The target is a protein-tyrosine-phosphatase from Photobacterium.

Target sequence: MATHPFWTLPLEGAGSLLLTPCPGTKEADLASSIEQLKAAGATVVLTALESDELPENGVQALAKACEDAGLTWFHLPIEDDCAPAEGFEANWAAANAAAQAALNNGDNVVAHCKGGSGRTGLIAARIMLERGVAVDTLVPAIQALRPGAFTRQAHIDYIATFK

Starting binder sequence: QHLSSEEERRRLLDKLYALIYRRQELAQRLRRLRRHHHGGKGGRRLERAQREVDEEYERYLRRYNRYRRQ

Structure prediction before any mutation:
Amino acid sequence: MATHPFWTLPLEGAGSLLLTPCPGTKEADLASSIEQLKAAGATVVLTALESDELPENGVQALAKACEDAGLTWFHLPIEDDCAPAEGFEANWAAANAAAQAALNNGDNVVAHCKGGSGRTGLIAARIMLERGVAVDTLVPAIQALRPGAFTRQAHIDYIATFK
Amino acid sequence: QHLSSEEERRRLLDKLYALIYRRQELAQRLRRLRRHHHGGKGGRRLERAQREVDEEYERYLRRYNRYRRQ
């Protein structure tokens, strides 16, 4: 069976973050990728791809695939290689609340973009900040699992604003 | 009474984070070595150490996942 790769970042007293590339864009198809993430304990999926990136990557059914598997899907579009735009916060509140509730319940939360590093790192960082983890702690932890995280200047500048 | 699942889970979590920080430390040492063009045997040793840390992380993660559900 083709595997969908992910990296697990455990959190104190909670479920873990699963950092991963876009489901359906590696060796496993979309449905299989989602089932593998579910089998790994995920109940919430946070997608950082912009809306036009979904069909460009053949994953326009992503929300439906998550729903069919019983996972809750949130769309948190971020432009590739950029910091989140001003509209991000309107999408963030509900996604963050659901993610924190899932984590507090011992469930895992998926964060993904296309490659699972840059924008994924931003989502992971925001989740960890909500849990009280300092920037100087969370950045190295994310980078250790995803070396491409916080390598674009816009991402570095963005996370520095939370120091 | 023997060690609780929560006590063991916390010890495993602490170990996982120690490995995360060790991995980052090794990565920084390797970057410094490469900036000064001293990548030969020293570079290969650091790369092996990174692989060993990665392997150890995966072993502890599997153990952590077992205890998380007990």

All structures and binding effects described here were computed, not measured in a laboratory.

The first variant combined Arg9Lys and Leu13Glu in the binder's first helix, and was predicted to bind the target worse than the starting design. One swap kept a positive charge, while the other put an acid in place of a hydrophobic side chain. Neither design settled into a reliable pose, so contacts could not explain the loss. Both swaps were dropped.

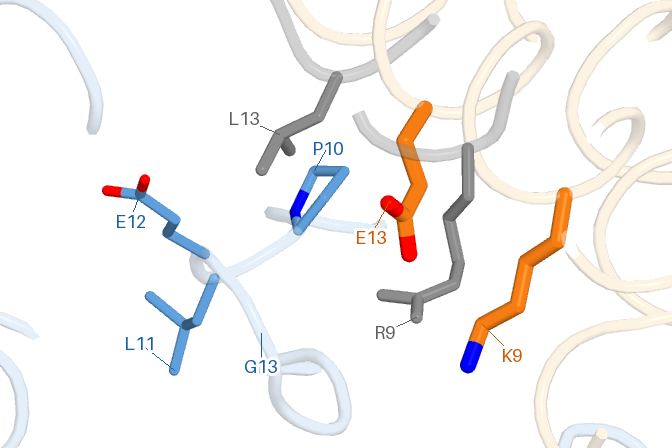
Leu13Glu and Arg9Lys beside target Pro10, Leu11, Glu12 and Gly13, with old side chains in gray, new ones in orange and target residues in blue. Here and below, any dashes link polar atoms that lie close in one sampled model; a bond that most other predictions lack is treated as absent in the text.

Arg68Asn, in the second helix, appeared neutral for predicted binding. Arg68 had no dependable placement in the starting model, whereas the shorter, uncharged asparagine formed a hydrogen bond to the backbone of target Ala14. That bond brought no evident advantage, and arginine stayed.

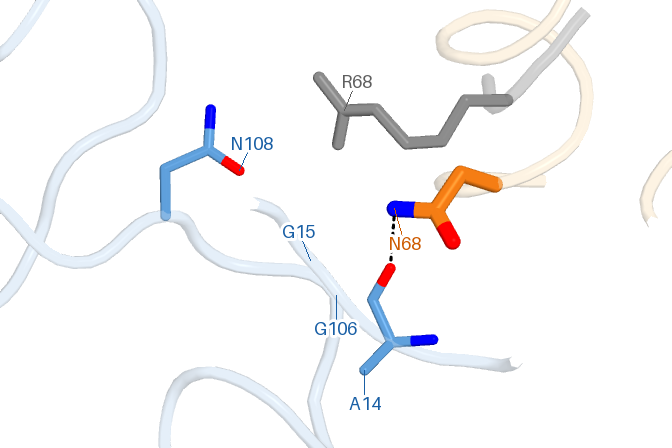
Arg68Asn with target Ala14, Gly15, Gly106 and Asn108.

For the variant pairing Leu13Val with Tyr17Ile, computed binding was weaker than that of the starting design. Both swaps put smaller, β-branched residues into the first helix, where such residues are generally less comfortable. With the pose still uncertain, the cause remained open, and neither was kept.

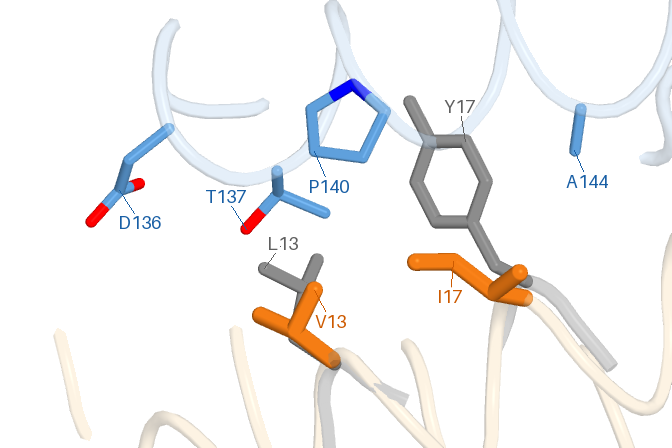
Tyr17Ile and Leu13Val with target Asp136, Thr137, Pro140 and Ala144, the old binder laid onto the new pose.

The calculations indicated that Arg9Lys alone neither favored nor disfavored complex formation, and it was not adopted. There were again no trustworthy contacts, but the result pointed to Leu13Glu as the likelier cause of the earlier loss when the two were combined. Binder position 13 seemed ill suited to an acid.

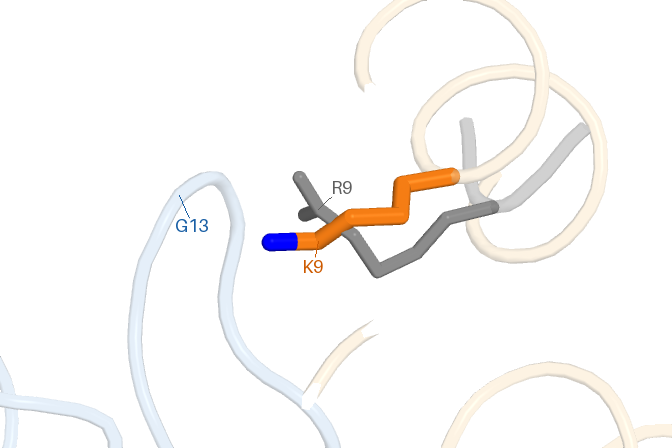
Arg9Lys with target Gly13.

Together, Tyr17Leu and Arg68His destabilized the modelled complex. The first removed an aromatic ring and its hydroxyl from the first helix, and the second replaced a long cation in the second helix with a mostly neutral ring. No credible pose emerged to apportion the effect, and both were discarded.

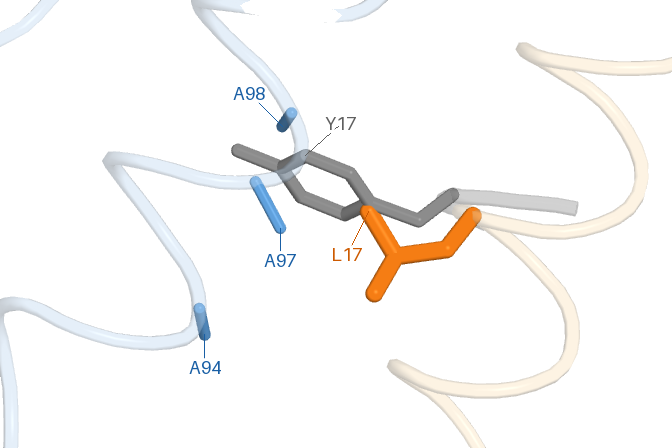
Tyr17Leu with target Ala94, Ala97 and Ala98, the old binder laid onto the new pose.

With Gln24Met in the first helix, the binder was expected to bind less well. Methionine traded a hydrogen-bonding amide for a flexible, nonpolar chain, but the docking was too uncertain before and after to show why that mattered. Glutamine remained.

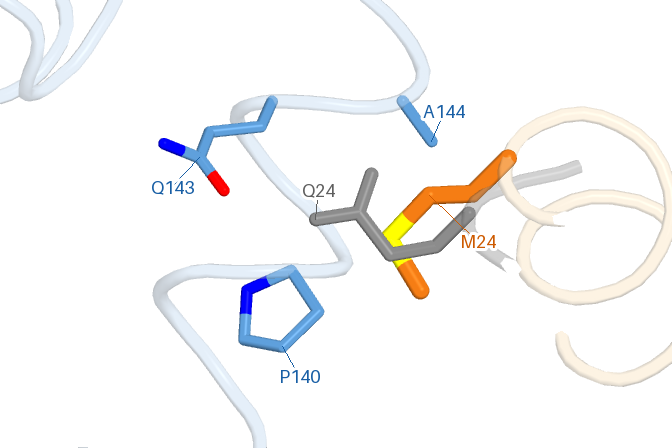
Gln24Met with target Pro140, Gln143 and Ala144.

In the models, Tyr17His appeared to compromise binding, and it too was set aside. No reliable contacts were available. Still, isoleucine, leucine and histidine at this position had all featured in poorer variants, and here the swap stood alone, suggesting that tyrosine offered something a smaller polar ring could not.

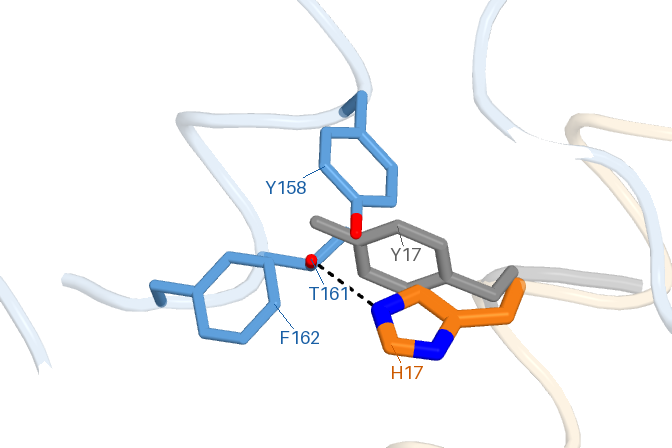
Tyr17His with target Tyr158, Thr161 and Phe162, the old binder laid onto the new pose.

The variant carrying Gln24His and Tyr64Trp had stronger predicted binding than the starting design and became the best design so far. A defined interface now appeared. Binder His24 lay against Pro140, Gln143 and Ala144 on a target helix, while Trp64, from the binder's second helix, rested on Pro10 in a target strand. Flat aromatic faces pack well against proline rings, so either swap could have helped anchor the binder, and their contributions were not separated.

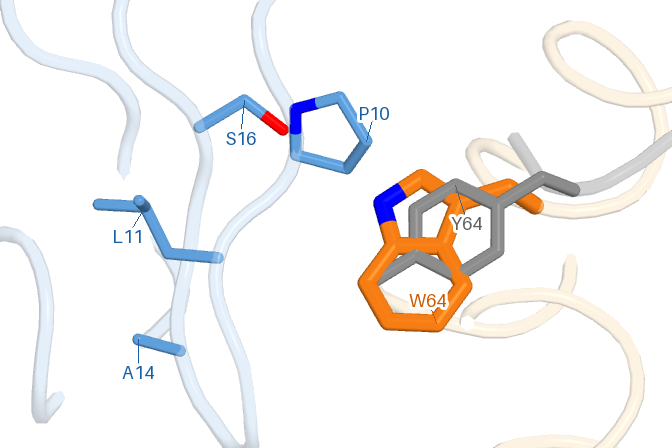
Tyr64Trp with target Pro10, Leu11, Ala14 and Ser16.

Our calculations indicated that adding Ala27Gln in the first helix and Leu46Ile in the second favored complex formation, and both were carried forward. Neither position touched the target consistently before or after, although binder His24 gained a hydrogen bond to target Gln143. The benefit may have been indirect, perhaps through a small adjustment of the helices, and could not be assigned to either swap.

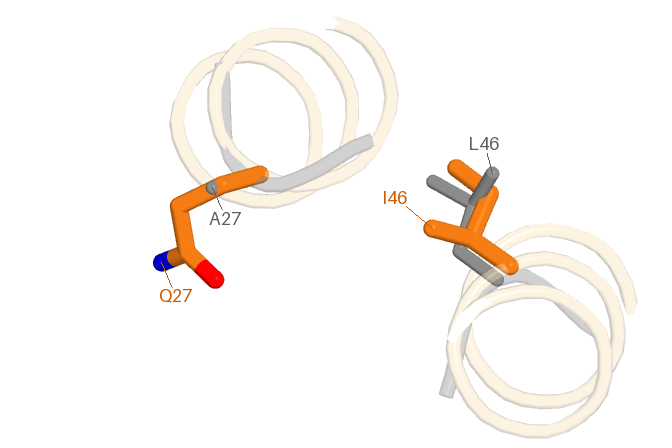
Ala27Gln and Leu46Ile, with no target residue close enough to be drawn.

Ile20Leu, in the first helix, greatly stabilized the predicted complex and joined the best design so far. Isoleucine had packed against target Ala141, whereas leucine reached Ala144 and Leu145. Binder Tyr17 took up contact with Ala141, and binder Arg9 gained a hydrogen bond to the backbone of target Gly13. Because the two side chains are isomers, the gain probably came from shape. Leucine branches farther from the backbone, which suits a helix and may have let it fit this hydrophobic patch while its neighbors settled around it.

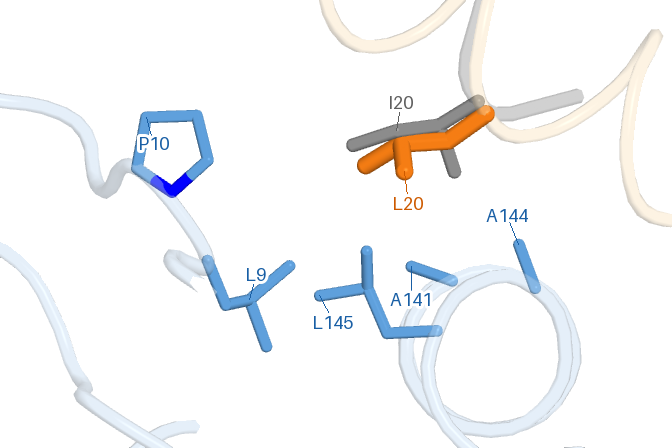
Ile20Leu with target Leu9, Pro10, Ala141, Ala144 and Leu145.

When Leu20Phe was made, the binder was predicted to bind far worse. The ring kept leucine's contacts with target Ala144 and Leu145 and also reached Leu9, Pro10 and Ala141, but the surrounding interface suffered. Binder Tyr17 stopped packing on target Pro10 and picked up Thr137, while binder Arg9 and Arg23 lost their hydrogen bonds to the backbone of target Gly13 and Ala144, respectively. The larger side chain seemingly made its extra contacts by displacing its neighbors. Leucine was retained.

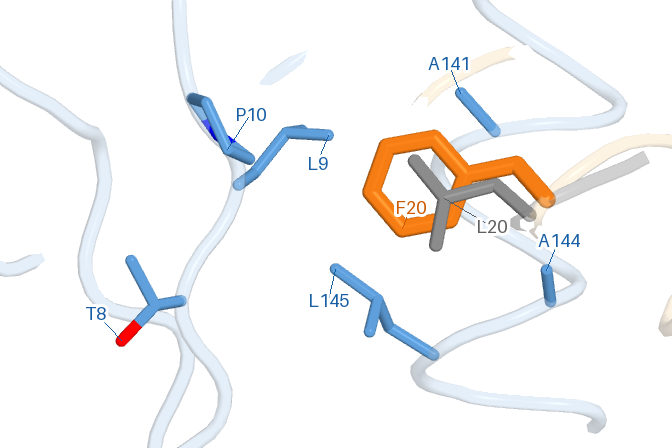
Leu20Phe with target Thr8, Leu9, Pro10, Ala141, Ala144 and Leu145.

The first-helix pair Leu13Met and Arg31Lys appeared to make little difference to computed binding. Leucine had covered target Pro10, Leu11 and Glu12, and methionine kept only Pro10 and Leu11. Arg31 had just grazed target Pro147, with which lysine made no lasting contact, and the bond from binder Arg9 to target Gly13 also disappeared. These contacts seemed dispensable while position 13 stayed hydrophobic and of similar size. Neither swap was taken up.

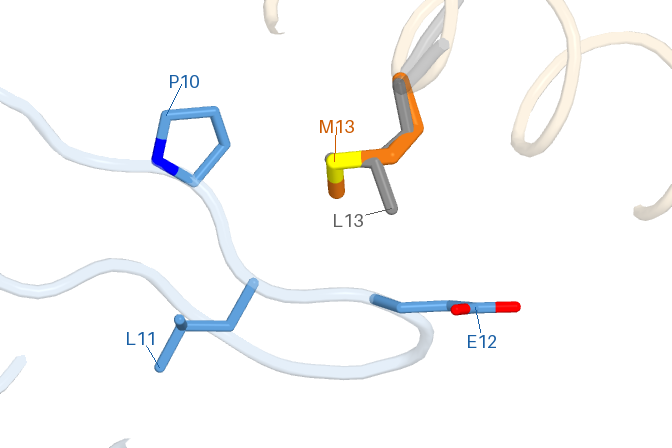
Leu13Met with target Pro10, Leu11 and Glu12.

For the variant with His24Met and Arg31Met, modelled binding was on par with that of the best design so far. Met24 covered target Pro140, Gln143 and Ala144 as histidine had, but lacked the hydrogen bond to Gln143, and Met31 gave up the faint touch on target Pro147. Binder Arg23 and Gln27 lost hydrogen bonds to the backbone of target Ala144, while binder Leu20 gained contact with Ala141. Packing may have offset the lost polar contacts. Since methionine at position 24 had been unfavorable in the starting design, its acceptability apparently depended on the surrounding sequence. Both swaps were left out.

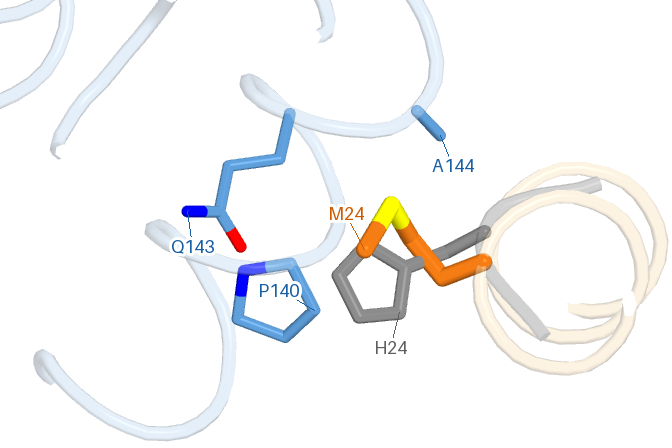
His24Met with target Pro140, Gln143 and Ala144.

The calculations indicated that Leu13Phe favored complex formation, and this variant became the best design so far. Phenylalanine touched the same target residues as leucine, namely Pro10, Leu11 and Glu12, where the strand runs into a loop. Its broader face presumably covered them more fully. This reading fitted the earlier variants, in which methionine was tolerated, while the smaller valine and the charged glutamate accompanied predicted losses.

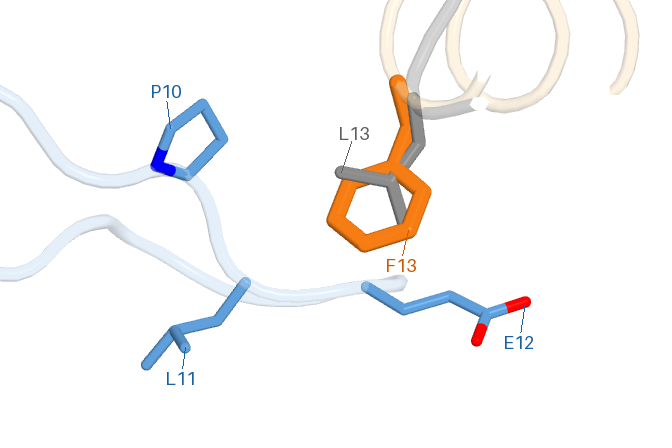
Leu13Phe with target Pro10, Leu11 and Glu12.

His37Gly, in the loop joining the binder's helices, and Glu52Arg, in the second helix, together left the predicted complex about as stable as before. Neither position engaged the target persistently in either design, which probably explained why added flexibility and a charge reversal mattered so little. They were not kept.

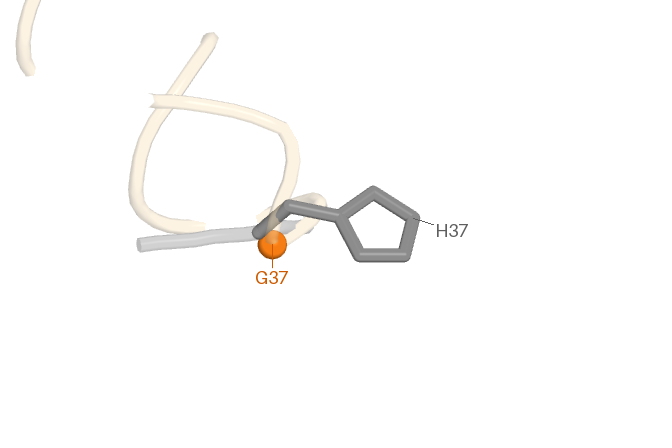
His37Gly and Glu52Arg, with no target residue close enough to be drawn.

With Glu6Pro, the binder was expected to bind about equally well. Neither residue made a sustained contact with the target. Proline usually disrupts a helix, but it is often tolerated near the beginning of one, as it seemed to be here. Glutamate stayed.

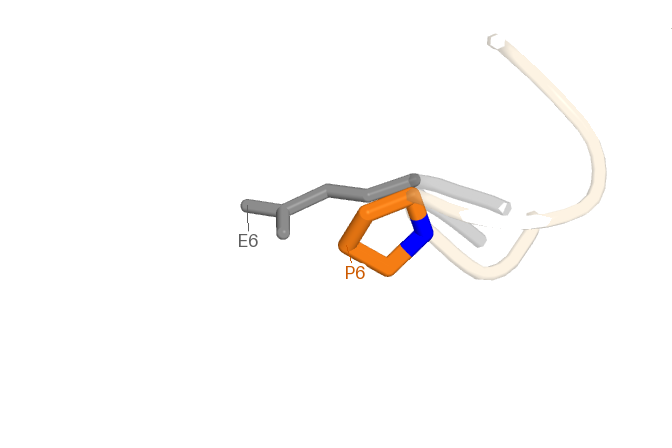
Glu6Pro, with no target residue close enough to be drawn.

The best design overall carried Leu13Phe, Ile20Leu, Gln24His, Ala27Gln, Leu46Ile and Tyr64Trp. It was predicted to bind far better than the starting design, with a confidently modelled interface.

Final binder sequence: QHLSSEEERRRLFDKLYALLYRRHELQQRLRRLRRHHHGGKGGRRIERAQREVDEEYERYLRRWNRYRRQ

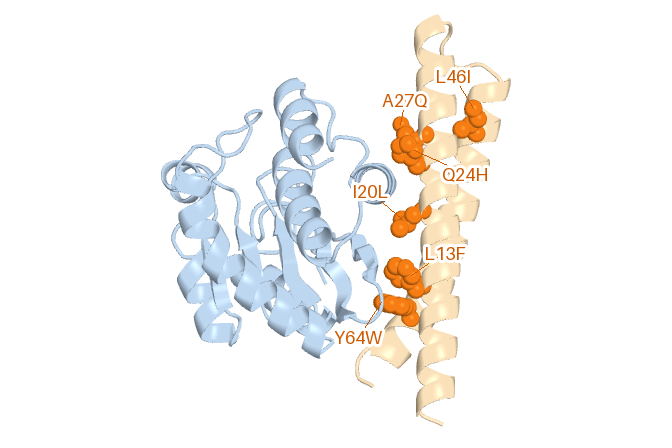
The whole final complex, with the target in pale blue, the binder in pale orange and side chains that differ from the start as orange spheres.

The predictions favored a binder that covered two neighboring, largely nonpolar features of the target, the strand around Pro10 and the helix face from Thr137 to Leu145. Binder Phe13, Leu16, Tyr17 and Trp64 gathered around target Pro10, with a broad hydrophobic ring preferred at position 13. Tyrosine was favored at position 17, where it also packed on target Ala141 and hydrogen-bonded to the Pro10 backbone. Trp64 added a hydrogen bond to target Ser16. Against the target helix, position 20 called for leucine on Ala144 and Leu145. Position 24 was suited by a side chain covering Pro140, Gln143 and Ala144, with histidine also bonding to Gln143.

Binder Tyr21 and Tyr57 extended the packing to target Pro140 and Leu145, and bonded to the backbone of Thr137 and Thr8, respectively, while binder Leu61 rested on Thr8. These positions were never varied, so their preferences remained untested. At the margins, binder Arg9, Arg23 and Arg31 bonded to the backbone of target Ala14, Ala144 and Pro147, and binder Arg68 lay against target Gly106. Swaps at positions 9, 31 and 68 could be made with little predicted effect.

The predictions argued against replacing Tyr17 with a smaller residue and, less directly, against an acidic or small side chain at position 13. Above all, they disfavored β-branching or aromatic bulk at position 20. The same leucine-to-phenylalanine swap that improved predicted binding at position 13 sharply weakened it there, suggesting that extra hydrophobic surface helped only where the neighbors could keep their own contacts.